Scientist: The target is a YwpF-like protein, with this sequence: MKTFKMISINIFHEGKFHDYPLIDGIIINQENSHRMWILEMFIEGKHKSFFEAKMSKDELIETKVVISYPENEPAAFHVAIMNVKQIGENISVLMKGRLKRARSQYAEQLLEQLIDEGLSGQELLGKFESDMRSRPRLKKDRQNEELTKK

The starting design is a 65-residue minibinder: NEMEVLRERLGEALRFMYVAAVYQDEAKFKRYLREFARLLRKVGDDPEARRRAERLAEWFGAKLQ

Predicted starting complex, target first:
């Protein structure tokens, strides 16, 4: 297992990403066959009811997390809230989930989509090369946005 | 070196404490908390790891010693 500092976290709800200022934050890559990560955010206690509601509904939450250094690009995680605990005036929120980009990169997702559309051989290669230049939005990206819109 | 190995083992104990906390396994958590405390005494000081372990211990009404 490997541990990383969580520098910042933004959580998608009500149609946009919201910043949750961290008192402390940690990310653990379990490095198991399920590619599961553990996240903790230690934040102000005023958010307790919100995260308890997410936990009770077993809702998957889209997050953007800056890992280790402030200058790093945000990583996307899809997480479930596992536990919420009041500690003084604050809460500890334990989450588990998958790194969205660790499953696929744009190139890999594009290739999968083109294969699913029935392309092969030189047609696949030509379309893949063209789409890598133009970077069209993938079907998977549109479906994810549709599911998270409110 | 030996200190580097001890710090790695301390971090591992903390990671297993997080796993146990996520799955609400109190017995496993308390076992790793004891191992963490033992390693912390050998390492001397790791205030970030200590604060995290103390925070997690509150989940089970336990204390780091």
């Amino acid at each position: 297992m490997k541990t990383f500092k969580m520098i910042s976290i933004n959580i998608f709800h009500e149609g946009k990403f919201h910043d949750y200022p961290l008192i402390d934050g940690i990310i653990i890559n379990q490095e198991n066959s399920h590619r599961m990560w553990i996240l903790e955010m230690f934040i102000e206690g005023k958010h307790k009811s919100f995260f308890e509601a997410k936990m009770s509904k077993d809702e998957l939450i889209e997050t953007k997390v800056v890992i280790s250094y402030p200058e790093n690009e945000p990583a996307a995680f899809h997480v479930a809230i596992m536990n919420v605990k009041q500690i003084g005036e604050n809460i500890s929120v334990l989450m588990k989930g998958r790194l969205k980009r660790a499953r696929s990169q744009y190139a890999e997702q594009l290739l999968e989509q083109l294969i699913d559309e029935g392309l092969s051989g030189q047609e696949l290669l030509g379309k893949f090369e063209s789409d890598m230049r133009s970077r069209p939005r993938l079907k998977k990206d549109r479906q994810n946005e549709e599911l998270t819109k409110k | 070196n030996e200190m580097e190995v001890l710090r790695e083992r301390l971090g591992e104990a903390l990671r297993f404490m997080y796993v146990a906390a996520v799955y609400q396994d109190e017995a496993k958590f308390k076992r790793y908390l004891r191992e963490f405390a033992r390693l912390l005494r050998k390492v001397g000081d790791d205030p970030e790891a200590r604060r995290r372990a103390e925070r997690l211990a509150e989940w089970f009404g336990a204390k780091l010693q």

How does it sit?

Colleague: Its first and third helices lie across the target's strands. From the first, R15, F16 and V19 reach the target's N-terminus, while Y18 and V22 cover largely hydrophobic side chains. From the third, R52 and R55 pair with target D24, and W59 rests on the strands. These structures, and every judgement of whether binding rises, falls or holds, are computed rather than measured.

Scientist: Does E58A in the binder favour binding or disfavour it?

Colleague: It favours it, by prediction, and this mutant becomes the baseline. The glutamate only grazes target K85 and I87, alanine makes no lasting contact, and binder R52 loses a hydrogen bond to target G25. The contacts don't explain the gain.

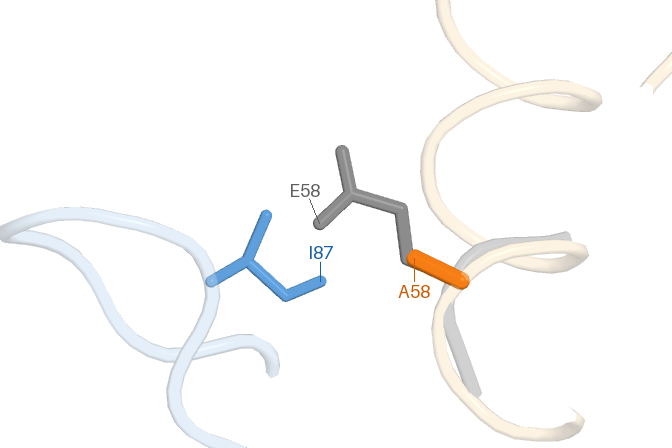
E58A beside target I87, with the old side chain gray, the new one orange and the target's residues blue. Only one of the repeated predictions is pictured each time, with dashes for its possible hydrogen bonds; the text follows the consensus of the predictions, so the two can differ.

Scientist: Would E48R with R55K mature affinity?

Colleague: No, predicted affinity erodes badly, and the binder has no reliable placement. E48 only brushes target K5, whereas R55 forms salt bridges with target D24 and E40. Lysine may not span both acids, though either replacement could be responsible.

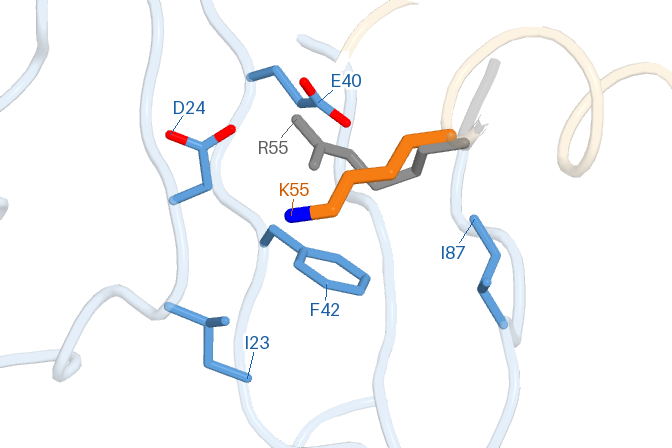
R55K laid onto the earlier pose, near target D24, E40, F42 and I87.

Scientist: What happens to binding when the binder carries Y18E?

Colleague: Predicted binding deteriorates sharply, with no dependable pose. The tyrosine lies against target I26, I28 and L94 and hydrogen-bonds to E40. Glutamate would presumably put charge on a greasy patch, beside another acid.

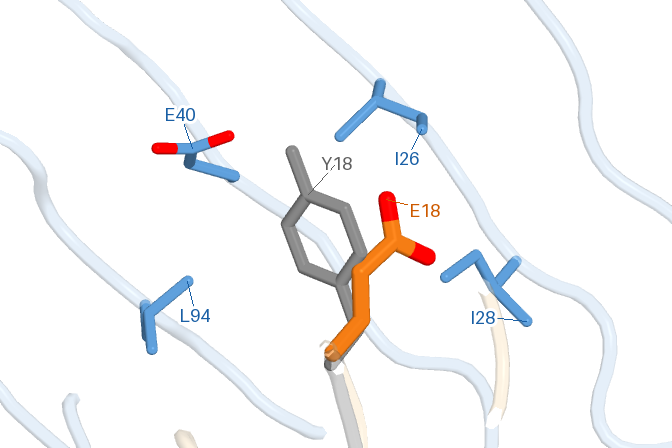
Y18E laid onto the earlier pose, near target I26, I28, E40 and L94.

Scientist: With R15M and W59D, would the complex be more or less stable?

Colleague: Far less stable in the model, and its arrangement is uncertain. R15 hydrogen-bonds to target T3 and the M1 backbone, while W59 covers target N83 to K85, S92 and L94. Methionine lacks arginine's hydrogen-bond donors and aspartate lacks a ring, so either may hurt.

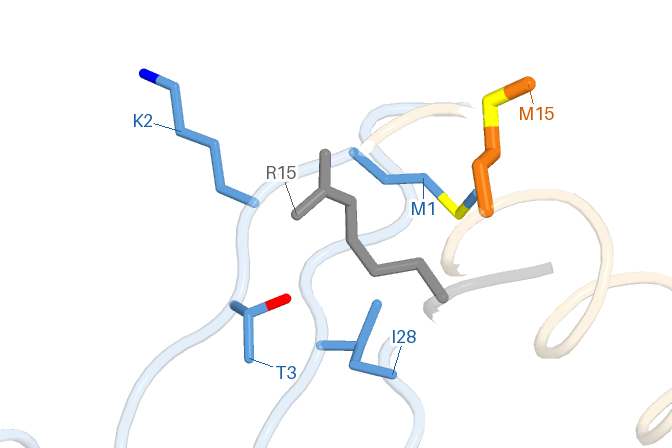
R15M laid onto the earlier pose, near target M1, K2, T3 and I28.

Scientist: Do Y18F and Y23F together favour binding or disfavour it?

Colleague: They are predicted to disfavour it strongly. Both rings keep their packing, F23 against target K96, but the hydrogen bond to target E40 goes, and binder V19 leaves target M1 and I38. That suggests the Y18 hydroxyl matters, although Y23F may contribute.

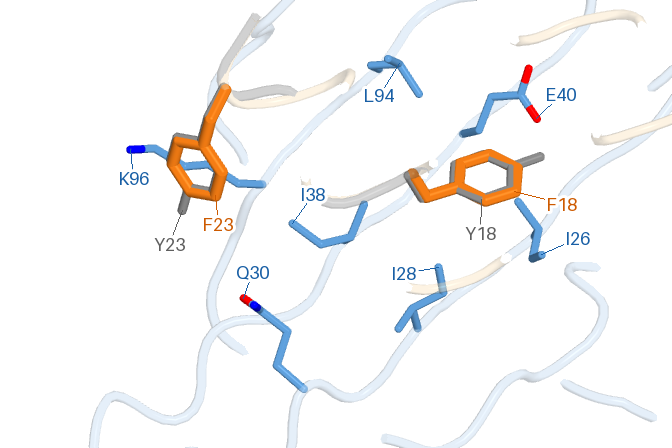
Y18F and Y23F among target I26, I28, E40, L94 and K96.

Scientist: Would Y18R count as affinity-maturing?

Colleague: No, computed affinity falls steeply, and no clear pose emerges. Arginine could in principle pair with target E40, but it probably cannot replace the ring against I26, I28 and L94.

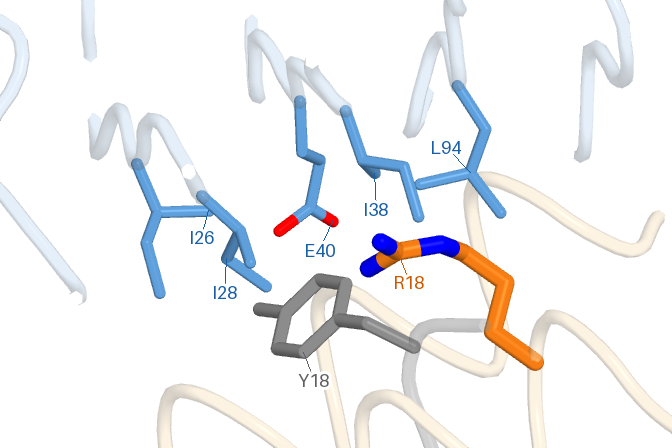
Y18R laid onto the earlier pose, near target I26, I28, E40 and L94.

Scientist: What happens to binding with R52I?

Colleague: It is expected to deteriorate greatly. Arginine forms a salt bridge with target D24 and leans on I26, whereas isoleucine hardly reaches D24. Binder R51 picks up that bridge, apparently without compensating, and binder R15 loses its hydrogen bond to target T3.

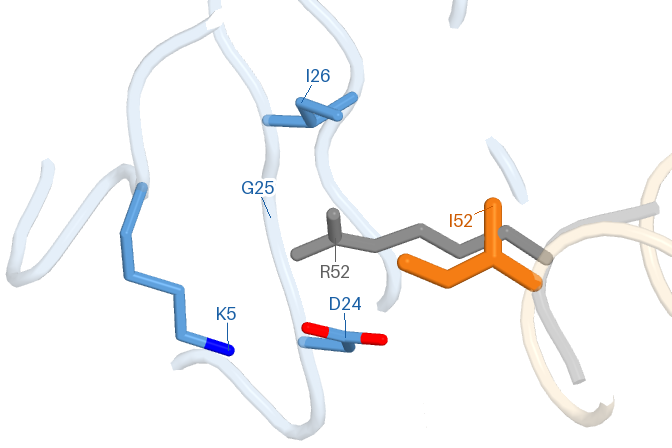
R52I near target K5, D24, G25 and I26.

Scientist: If R52K went in, would the complex be more or less stable?

Colleague: About equally stable, as modelled, so the baseline keeps R52. Lysine preserves both the bridge to target D24 and the contact with I26, suggesting that a long, positive side chain suffices here.

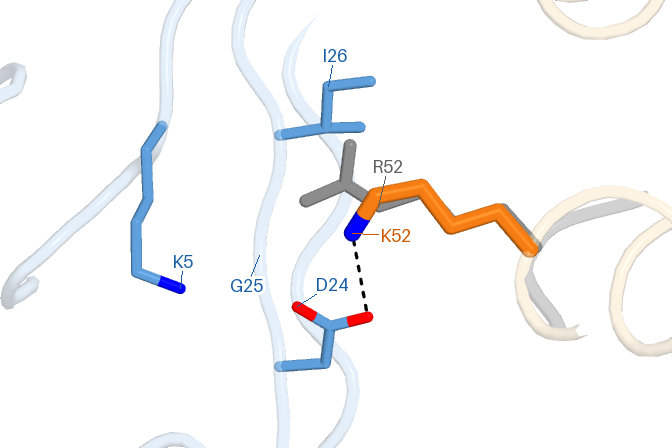
R52K near target K5, D24, G25 and I26.

Scientist: Does Y18N favour binding or disfavour it?

Colleague: It heavily disfavours predicted binding, leaving no trustworthy pose. Asparagine can hydrogen-bond, but is probably too short to reach target E40 or cover the hydrophobic patch as tyrosine does.

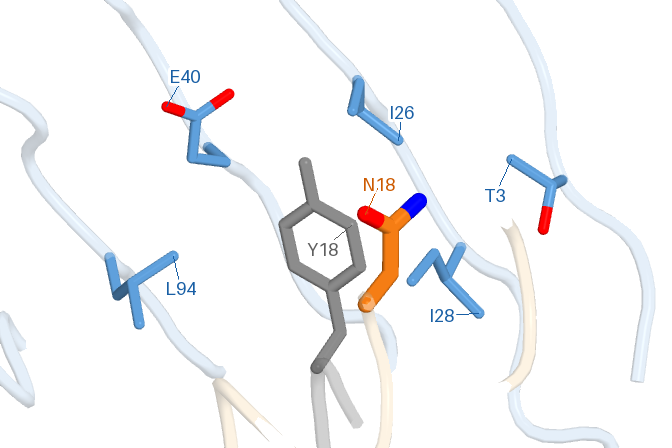
Y18N near target I26, I28, E40 and L94.

Scientist: Would F16Q with Q24R mature affinity?

Colleague: Yes, computed affinity improves, and both join E58A in the baseline. Binder position 16 touches target M1 either way. In the binder's loop, R24 keeps glutamine's hydrogen bond to target N83, packs against that residue and adds a bond to the M82 backbone. Its longer reach may explain the gain, but neither replacement is tested alone.

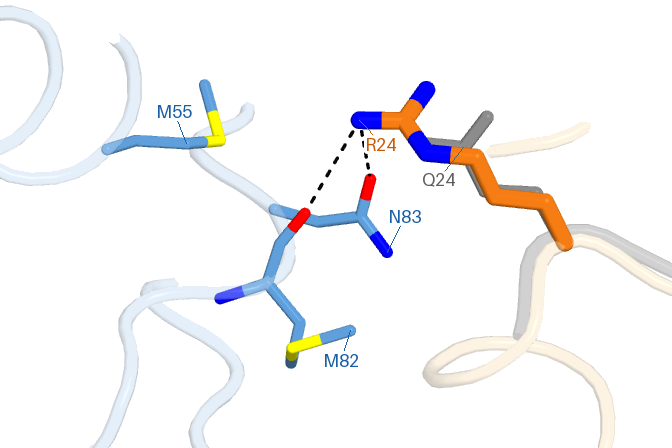
Q24R near target M55, M82 and N83.

Scientist: What happens to binding when the binder carries R7E?

Colleague: Modelled binding deteriorates sharply. Neither side chain holds a contact with the target, though binder L56 loses its packing against target L94. The contacts offer no clear reason for so large a drop.

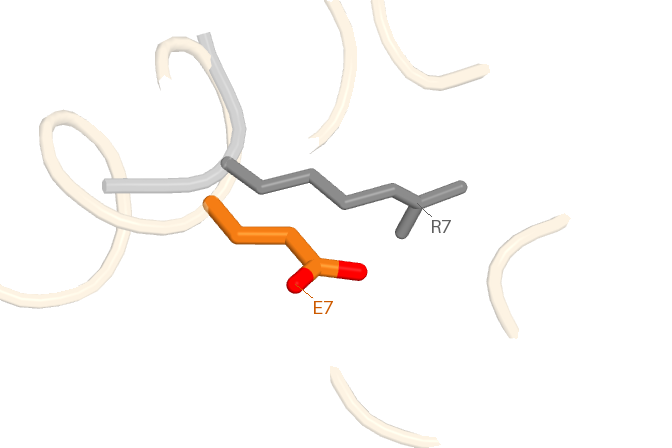
R7E, with the old binder laid onto the new pose and no target residue close enough to draw.

Scientist: Would R24K make the complex more or less stable?

Colleague: Predicted stability is about equal, and R24 stays. Lysine merely skims target M82 and N83, without arginine's hydrogen bonds. Those bonds therefore seem dispensable, which cautions against crediting them for the earlier gain.

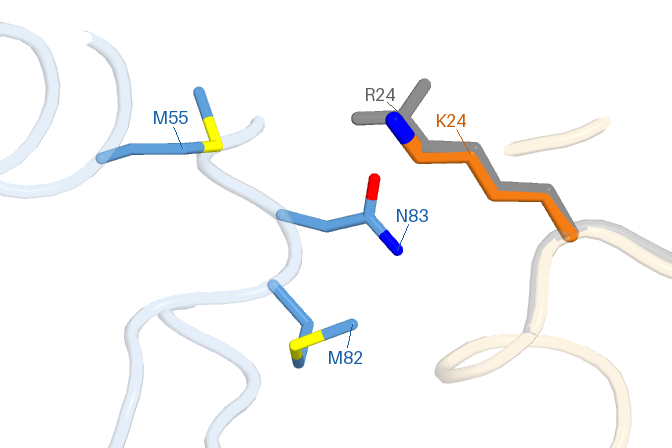
R24K near target M55, M82 and N83.

Scientist: Does R55T favour binding or disfavour it?

Colleague: It disfavours it strongly in the prediction. Threonine still touches target I87, but gives up the bridges to D24 and E40 and the packing against F42 and S92. Binder A58 also loses a contact with target I87. Both length and charge probably matter.

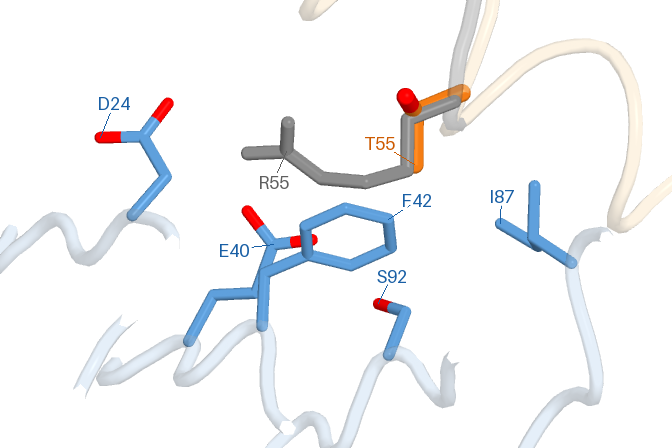
R55T among target D24, E40, F42, I87 and S92.

Scientist: Would E12N be an affinity-maturing change?

Colleague: No, predicted affinity stays flat, and the baseline keeps E12. Both side chains only brush target M1, so there seems little to gain or lose.

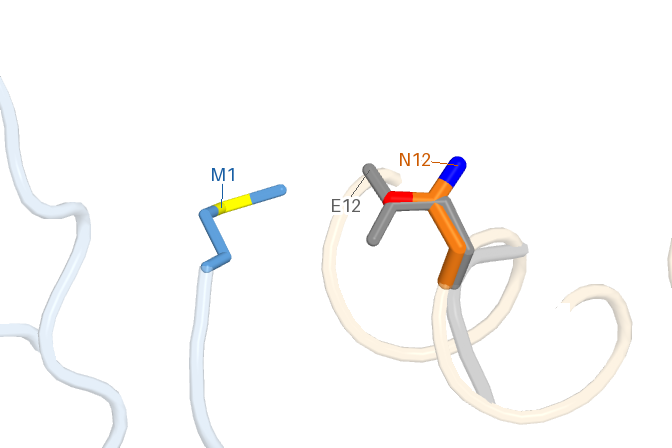
E12N near target M1.

Scientist: What happens to binding with R15Y and R24H?

Colleague: It deteriorates greatly in the model. Y15 still touches target M1 and I28 but loses arginine's hydrogen bonds, while H24 keeps the bond to target M82 but not N83. Binder E12 settles against target M1 as binder Q16 and V19 leave it, and binder L56 leaves target L94. Since R24K is tolerated, R15Y is the likelier cause, though it isn't isolated.

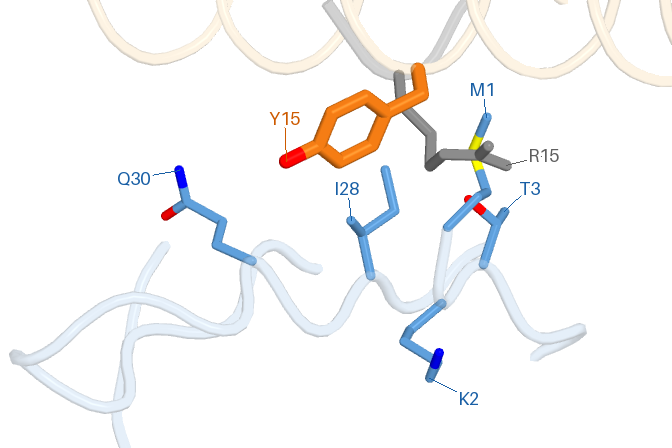
R15Y near target M1, K2, T3 and I28.

Scientist: If W59F went in, would the complex be more or less stable?

Colleague: More stable, by prediction, and it enters the baseline. Phenylalanine covers the same target residues: N83, V84, K85, S92 and L94. Binder A58 gains contact with target K85, while binder V19 loses target I38. The smaller ring may let the helix sit more snugly.

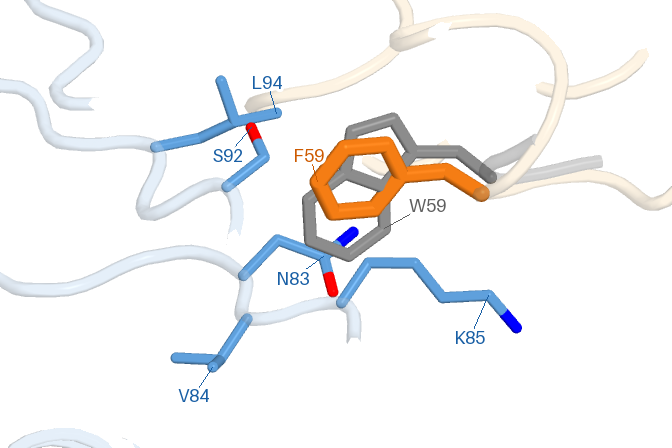
W59F against target N83, V84, K85, S92 and L94.

Scientist: Which design comes out best?

Colleague: The one carrying E58A, F16Q, Q24R and W59F. It is predicted to bind far better than the start, with a confidently modelled interface: NEMEVLRERLGEALRQMYVAAVYRDEAKFKRYLREFARLLRKVGDDPEARRRAERLAAFFGAKLQ

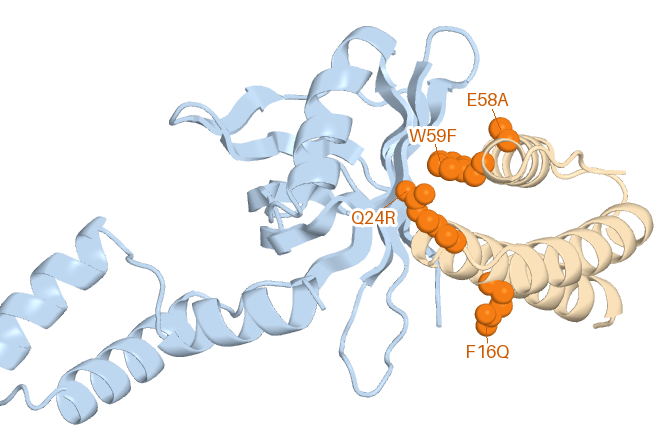
The final complex, with the target pale blue, the binder pale orange and the side chains that differ from the start as orange spheres.

Scientist: So what does this target want from a binder?

Colleague: The predictions favour hydrophobic packing on its strands, flanked by positive side chains. Binder position 18 prefers tyrosine, with a ring for target I26, I28 and L94 and a hydroxyl for E40. The target's acidic D24 and E40 suit arginine at binder 55, with arginine or lysine at 52. Binder 59 takes an aromatic ring, preferably phenylalanine, and arginine seems best at 15 for bonding to the target's N-terminus. Alanine beats glutamate at 58, while 12 and 24 tolerate modest changes.

They argue against charged or small polar residues at binder 18, short neutral ones at 52 or 55, and glutamate at 7, even though that position makes no lasting contact with the target.